Side-chain replacements in a nanobody directed at a LysR family regulator

The target was a predicted LysR family transcriptional regulator from Desulfobacula, or possibly one domain of it.

Target sequence: MTVIWAKNFKICTRNQKNDINHEEKTDKVKKGIQMKLKSIQLIVNDNGGIVMGTGRMIILESIERTNSINQTAKELKMSYKTAWSKIKSTQKNFGKPIVIADKKKGTKLTQDGKALLEQYRQLKKRCIKADDVIFEDIFSNQE

Starting nanobody, numbered sequentially along the chain: EVQLVESGGGLVQAGGSLRLSCVASGIFVTLEDMAWYRQPPGNERDWVATIFEKDIDYADSVKGRFTVSRDNAKNTLYLQMNSLEPEDTATYYCWDDDLDIWGQGTLVTVSS

Folding the sequences together gives this model.
């Protein structure tokens, strides 16, 4: 059973100004603390092993586009060994193969790998949108 | 809350050594998928090293001089930098790949 995701709040605290004249500084009438929500989704299995996160998503996206673990490793500035180790870790934690050799062209995602990638993309998109709406509601922009 | 804090930077003579620390806190921080980056003054961030489980990769410019290690009991990732050169002058950052979080950085200055 794979359930659990995590949220982080990132608060950019900037006292942009005392009440001094803002022409000396970069801009504006002081508006209080500028804050931004960073919403991060991490899917873990029952043992706490990471099934999906931003880095694993990017690897699968690159494999889907390039059909090559070697090209993926080059794009992401890691060794082939490290890229493969991350893929194997994802397969282990997911419990199913996510890549398979393609006789015509290197490596491609399995049907399960494609589904996992698409499900994570959708989860991430919807969670970020919902979280941003909630954040704006609770932490009203003073501009 | 998940946080990364780098320390150990400073001024060092060429040929010297420094050890940087990245202390991680929060749930799901395992030190198993981390990286070191550096940003030279006036330049873009450059990759330095990646650690994933047992695999460690280094940029060609630091191979043989830099070593990554971790201490899970202290929840700390280390970067041992030896034979430092003025070109190693930069702000050094640690990064958690799957959480997409960065530390605040620690400045290393290598003088000739």
């Amino acid at each position: 059973m794979t359930v659990i995701w995590a949220k982080n709040f990132k608060i950019c605290t900037r006292n942009q100004k005392n009440d001094i004249n803002h022409e000396e500084k970069t801009d504006k009438v002081k508006k209080g603390i500028q804050m931004k929500l960073k919403s991060i989704q991490l899917i873990v299995n029952d043992n706490g092993g990471i099934v999906m996160g931003t880095g694993r998503m990017i690897i699968l996206e690159s494999i889907e586009r390039t059909n090559s673990i070697n090209q993926t490793a080059k794009e992401l500035k890691m060794s082939y060994k490290t890229a493969w180790s991350k893929i194997k870790s994802t397969q282990k934690n997911f419990g199913k193969p996510i890549v398979i050799a393609d006789k015509k062209k290197g490596t491609k995602l399995t049907q399960d790998g494609k589904a996992l990638l698409e499900q994570y993309r959708q989860l991430k998109k919807r969670c970020i949108k919902a979280d941003d709406v909630i954040f704006e509601d609770i932490f009203s922009n003073q501009e | 809350e998940v946080q990364l804090v780098e320390s150990g930077g400073g001024l060092v003579q060429a040929g010297g050594s420094l050890r940087l620390s990245c202390v991680a806190s929060g749930i799901f921080v395992t030190l198993e998928d981390m990286a070191w980056y550096r940003q030279p003054p006036g330049n873009e961030r450059d990759w330095v090293a990646t650690i994933f489980e047992k695999d460690i990769d280094y940029a060609d410019s630091v191979k043989g001089r830099f070593t990554v290690s971790r201490d899970n009991a202290k929840n700390t990732l280390y970067l041992q930098m030896n034979s430092l050169e003025p070109e190693d002058t930069a702000t050094y950052y640690c990064w958690d790949d799957d959480l997409d979080i960065w530390g605040q950085g620690t400045l290393v200055t290598v003088s000739s």

All structures were computed, and every effect came from comparing predicted interfaces rather than from measurement.

The replacements D55->G/D100->G rendered the binder less sticky toward the target in the prediction. They removed acidic side chains from CDR2 and CDR3. Neither this variant nor the starting design could be placed reliably on the target, so contacts offered no explanation. The starting design remained the template.

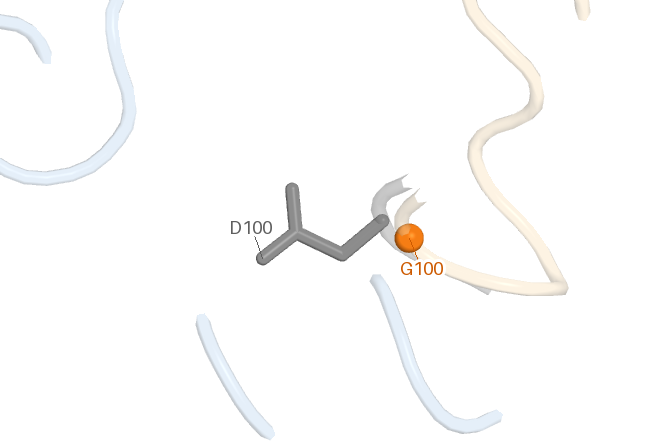
D100->G, with the old binder laid onto the new pose and no target residue near enough to draw; close-ups show old side chains in gray, new ones in orange and target residues in blue. Only one of the repeated predictions is pictured each time, with dashes for its possible hydrogen bonds; some don't hold up in repeat predictions, and the text doesn't count them.

With E53->D/D57->E/D97->L in place, the target was predicted to be engaged less well than by the template. One CDR2 acid was shortened, another was lengthened, and a CDR3 acid became hydrophobic. The binding position remained uncertain, and the variant was dropped.

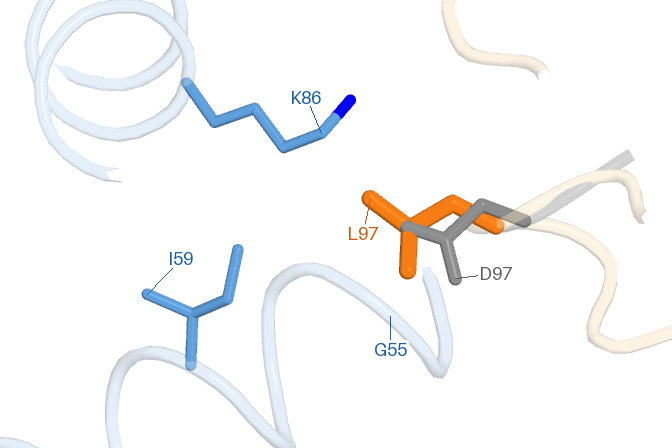
D97->L with target G55, I59 and K86.

When F52->Y/I101->M was introduced, the verdict for predicted binding was essentially no change. Both replacements were conservative, adding a hydroxyl in CDR2 and a more flexible side chain in CDR3. No defined interface emerged, and the template was retained.

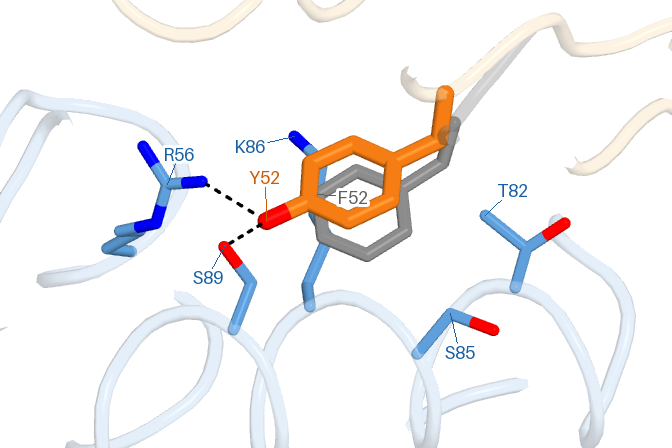
F52->Y with target R56, T82, S85, K86 and S89.

For F52->Y/D55->N/L99->F, computed binding was weakened relative to the template. Here the tyrosine was accompanied by a neutral amide in CDR2 and an aromatic ring in CDR3. Without a dependable model of the complex, the decline could not be traced, and none of the replacements was kept.

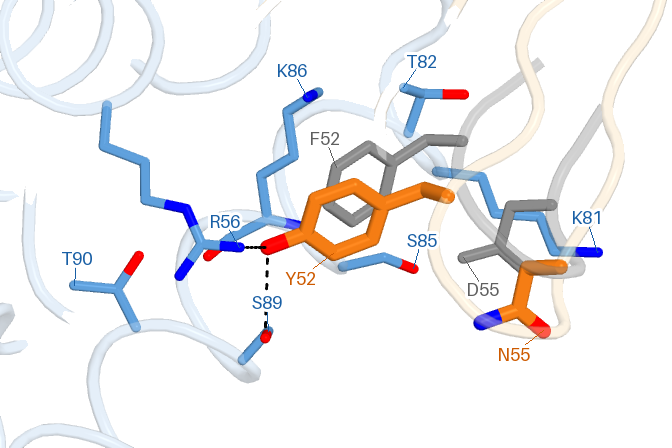
F52->Y/D55->N with target R56, K81, T82, S85, K86, S89 and T90.

In the D55->G/D97->I/D100->G variant, predicted recognition of the target was poorer than in the template. Adding a branched hydrophobic residue in CDR3 to the earlier glycine pair still gave no clear binding mode. The variant was discarded.

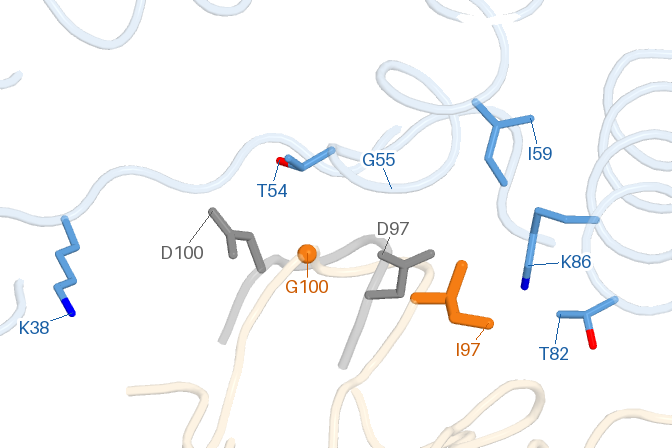
D97->I/D100->G with target K38, T54, G55, I59, T82 and K86.

With M34->T/D100->W introduced, the predicted affinity of the binder rose. A defined complex appeared, in which W100 of CDR3 lay against target T54, G55 and I58 on a helix. A glycine leaves a helix surface exposed, and a broad indole could plausibly cover this patch better than a charged aspartate. T34 in CDR1 made no persistent contact, although an indirect contribution could not be excluded. This variant became the template.

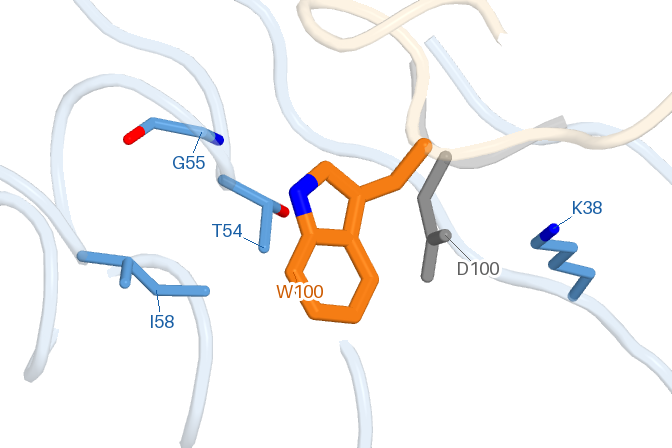
D100->W with target K38, T54, G55 and I58.

The replacements F52->L/D57->Y/L99->M made the binder less sticky in the model. In the template, binder F52 rested on target S85, K86 and S89, binder D57 hydrogen-bonded to target S79 and T82, and binder L99 packed against target L42. The variant could no longer be positioned with confidence, perhaps because it lacked both the flat ring and a compact acceptor for the target's hydroxyls. It was not carried forward.

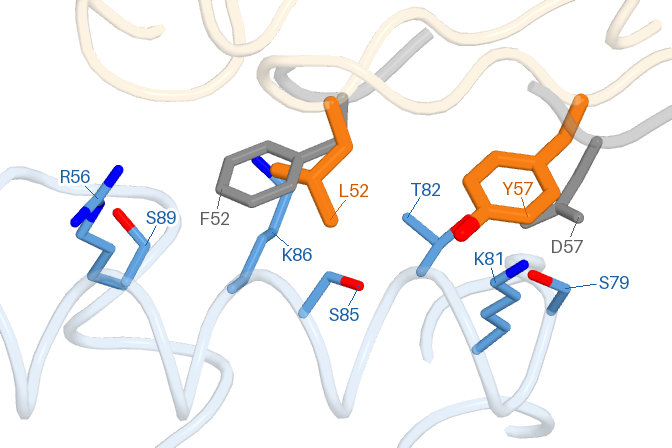
F52->L/D57->Y with target R56, S79, K81, T82, S85, K86 and S89.

With F52->Y/D97->W/I101->E in place, predicted engagement was far worse than with the template. Binder D97 had formed a salt bridge with target K86 and a main-chain hydrogen bond with target G55, whereas binder I101 only grazed target K38 and I40. Exchanging the acid for a bulky indole may have contributed to the loss of a defined pose, but its effect was not isolated. The template was unchanged.

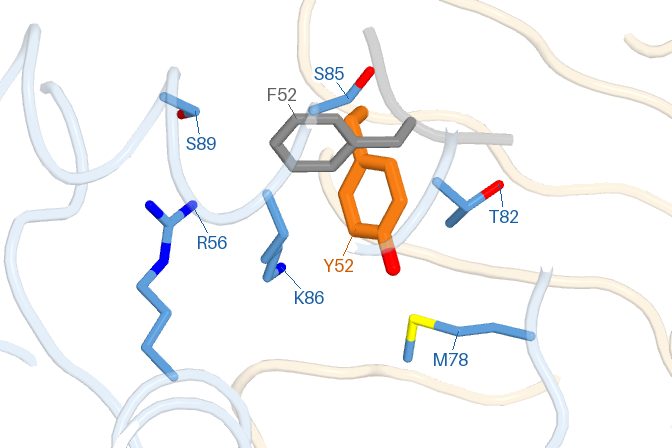
F52->Y with target R56, M78, T82, S85, K86 and S89.

The verdict on T50->N/D57->F/L99->A was a large impairment of predicted binding. Binder T50 had only brushed target T82. Phenylalanine could not reproduce the hydrogen bonds of binder D57, and alanine offered less surface to target L42. Either change could have helped leave the placement unresolved, and the variant was set aside.

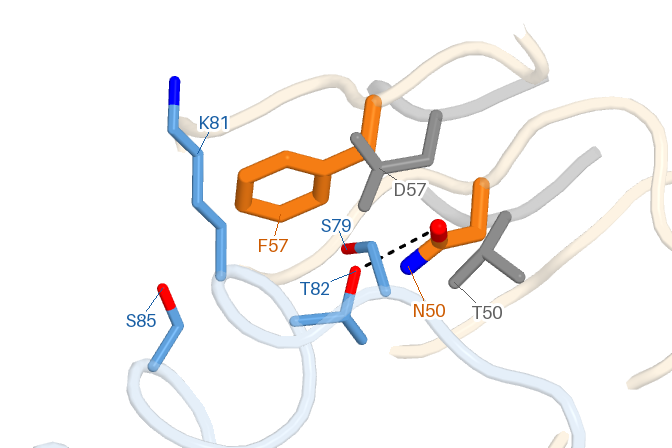
T50->N/D57->F with target S79, K81, T82 and S85.

For F28->Y/D33->N/D55->N, computed binding was greatly improved relative to the template. In CDR1, Y28 lightly touched target L42, where F28 had made no lasting contact, and N33 hydrogen-bonded to target K86 in place of a salt bridge. In CDR2, N55 gave up the salt bridge to target K81 but kept the hydrogen bond to S85 and packed against K81 and T82. The pose shifted, bringing binder framework residue W47 against target K77.

Neutral amides may have suited these sites because they can hydrogen-bond at a lower cost of shedding water than acids. The gain could not be assigned to one replacement, however, and D55->N had also appeared in an earlier unfavorable combination. This variant became the template.

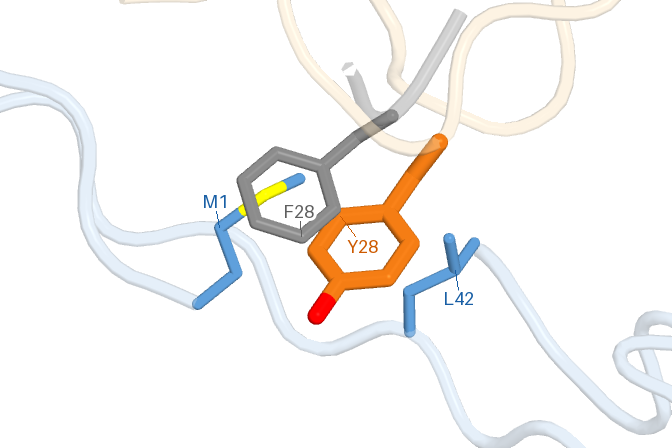
F28->Y with target M1 and L42.

In the E53->K/N55->G/W100->G variant, predicted recognition was far poorer than in the template. The charge reversal affected a residue that scarcely reached target S89. The glycines removed the amide bonded to target S85 and the indole covering target T54, G55 and I58, which seemed likelier reasons why no reliable complex was obtained. The replacements were rejected.

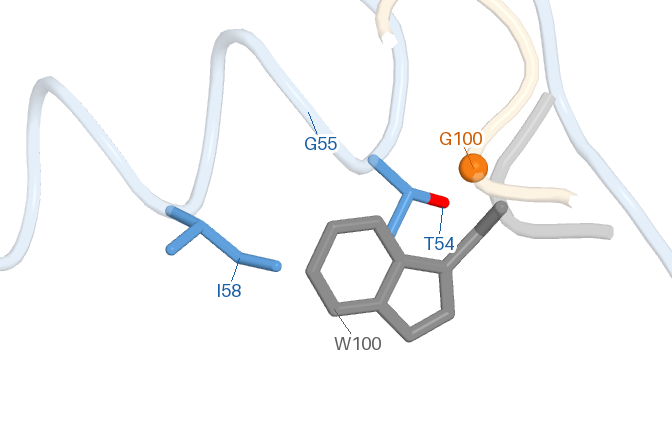
W100->G with target T54, G55 and I58.

With N55->E/D57->S/I101->M introduced, predicted affinity fell sharply. Binder D57 had packed against target M78 and S79, bonding to the backbone of S79 and the hydroxyls of S79 and T82. Serine was probably too short to maintain this network, while glutamate put a longer, charged side chain at binder position 55. Binder I101 had been peripheral. The pose became uncertain, and the template was kept.

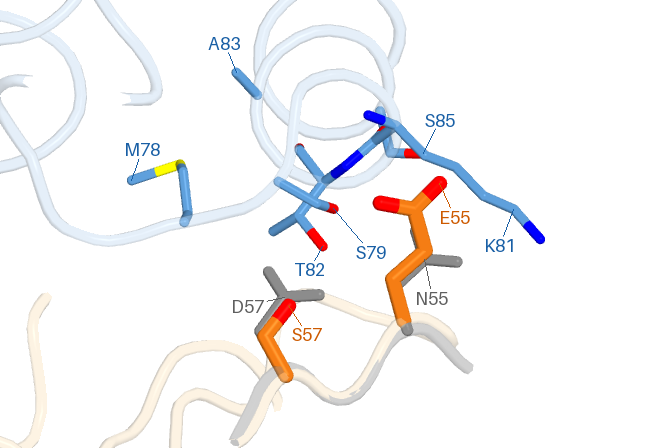
N55->E/D57->S with target M78, S79, K81, T82, A83 and S85, the variant being laid onto the earlier design's pose.

The replacements V29->G/L31->P/L99->H rendered the binder stickier in the prediction. Neither CDR1 position contacted the target consistently before or after, and binder H99 packed against the strand residue L42 of the target, as leucine had. The pose shifted, and binder Y28 gained packing against target G48. Glycine and proline may have reshaped CDR1 to seat the tyrosine, although the histidine could also have contributed. This variant became the template.

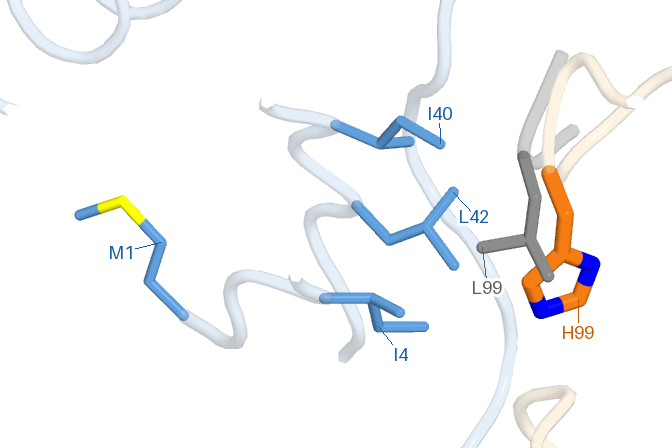
L99->H with target M1, I4, I40 and L42.

With N55->G/H99->L/W100->G in place, the target was expected to be engaged far less well than by the template. Leucine had previously been compatible with target L42, so suspicion fell on the glycines. Binder N55 had contacted target T82 and S85, and binder W100 had supplemented its helix packing with a backbone hydrogen bond to target K38. The model again failed to settle on a pose, and the variant was dropped.

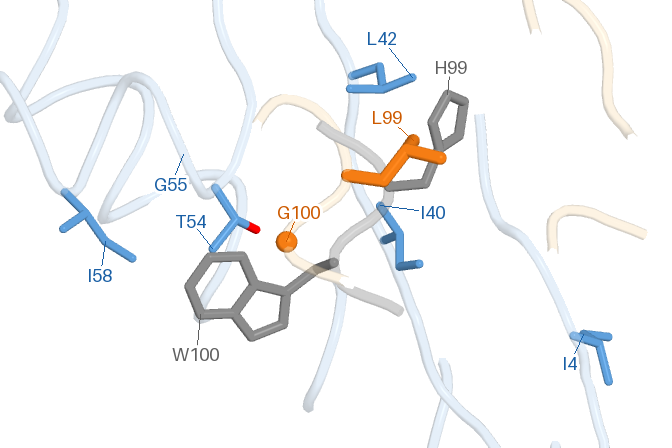
H99->L/W100->G with target I4, I40, L42, T54, G55 and I58.

When F52->Y/E53->M/I101->F was introduced, the computed verdict was a large impairment. Binder Y52 gained a hydrogen bond to target S89 but no longer packed against K86. Binder M53 lost the marginal contact with S89, and F101 just reached target K38. As the pose shifted, binder T50 and D97 lost their hydrogen bonds to the backbone of target K77 and G55, respectively. These losses apparently outweighed the new bond, and the template was retained.

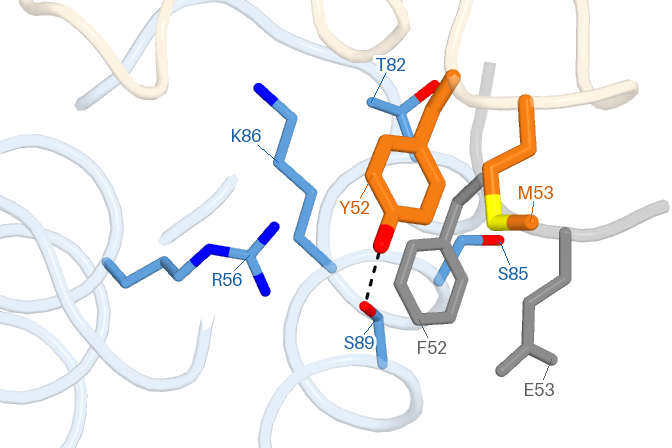
F52->Y/E53->M with target R56, T82, S85, K86 and S89.

For N55->W/D97->G/W100->Q, predicted binding was greatly weakened relative to the template. The binder adopted a different pose, in which W55 had no steady partner, G97 grazed target N67, K105 and G106, and Q100 bonded to the backbone of target K105. Losing the amide at target S85, the salt bridge to K86 and the indole on the helix together probably left too little to hold the original site. The variant was discarded.

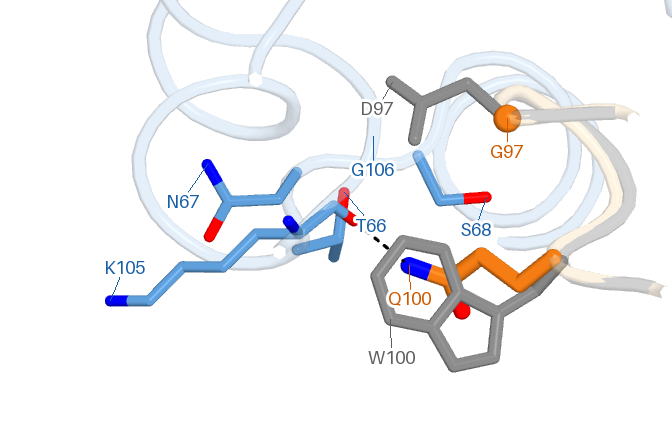
D97->G/W100->Q with target T66, N67, S68, K105 and G106, the old binder being laid onto the new pose.

The best design overall carried F28->Y/V29->G/L31->P/D33->N/M34->T/D55->N/L99->H/D100->W. It was predicted to bind far better than the starting design, with moderate confidence in the interface.

Final sequence: EVQLVESGGGLVQAGGSLRLSCVASGIYGTPENTAWYRQPPGNERDWVATIFEKNIDYADSVKGRFTVSRDNAKNTLYLQMNSLEPEDTATYYCWDDDHWIWGQGTLVTVSS

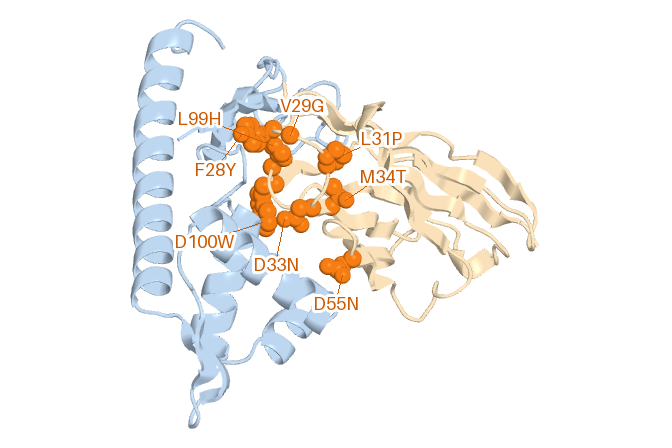
The whole final complex, with the target in pale blue, the binder in pale orange and side chains that differ from the start as orange spheres.

The predictions favored aromatic cover at several sites: binder W100 on target T54, G55 and I58, binder F52 on target S85, K86 and S89, and binder Y28 on target L42, V44, G48 and I50, with a hydrogen bond to the G48 backbone. Binder H99 added packing on target L42, and binder W47 and T50 held target K77. Short acids were favored at binder D57, facing target S79 and T82, and at binder D97, facing target K86, while binder D98, which was never varied, paired with target R56. Neutral amides at binder N33 and N55 supplied hydrogen bonds to target K86 and S85.

The predictions disfavored combinations that replaced binder D57 or D97, shrank W100, exchanged N55 for glycine, glutamate or tryptophan, or altered F52 once a pose was established. Because every variant carried several replacements, these preferences remained inferences from combined effects.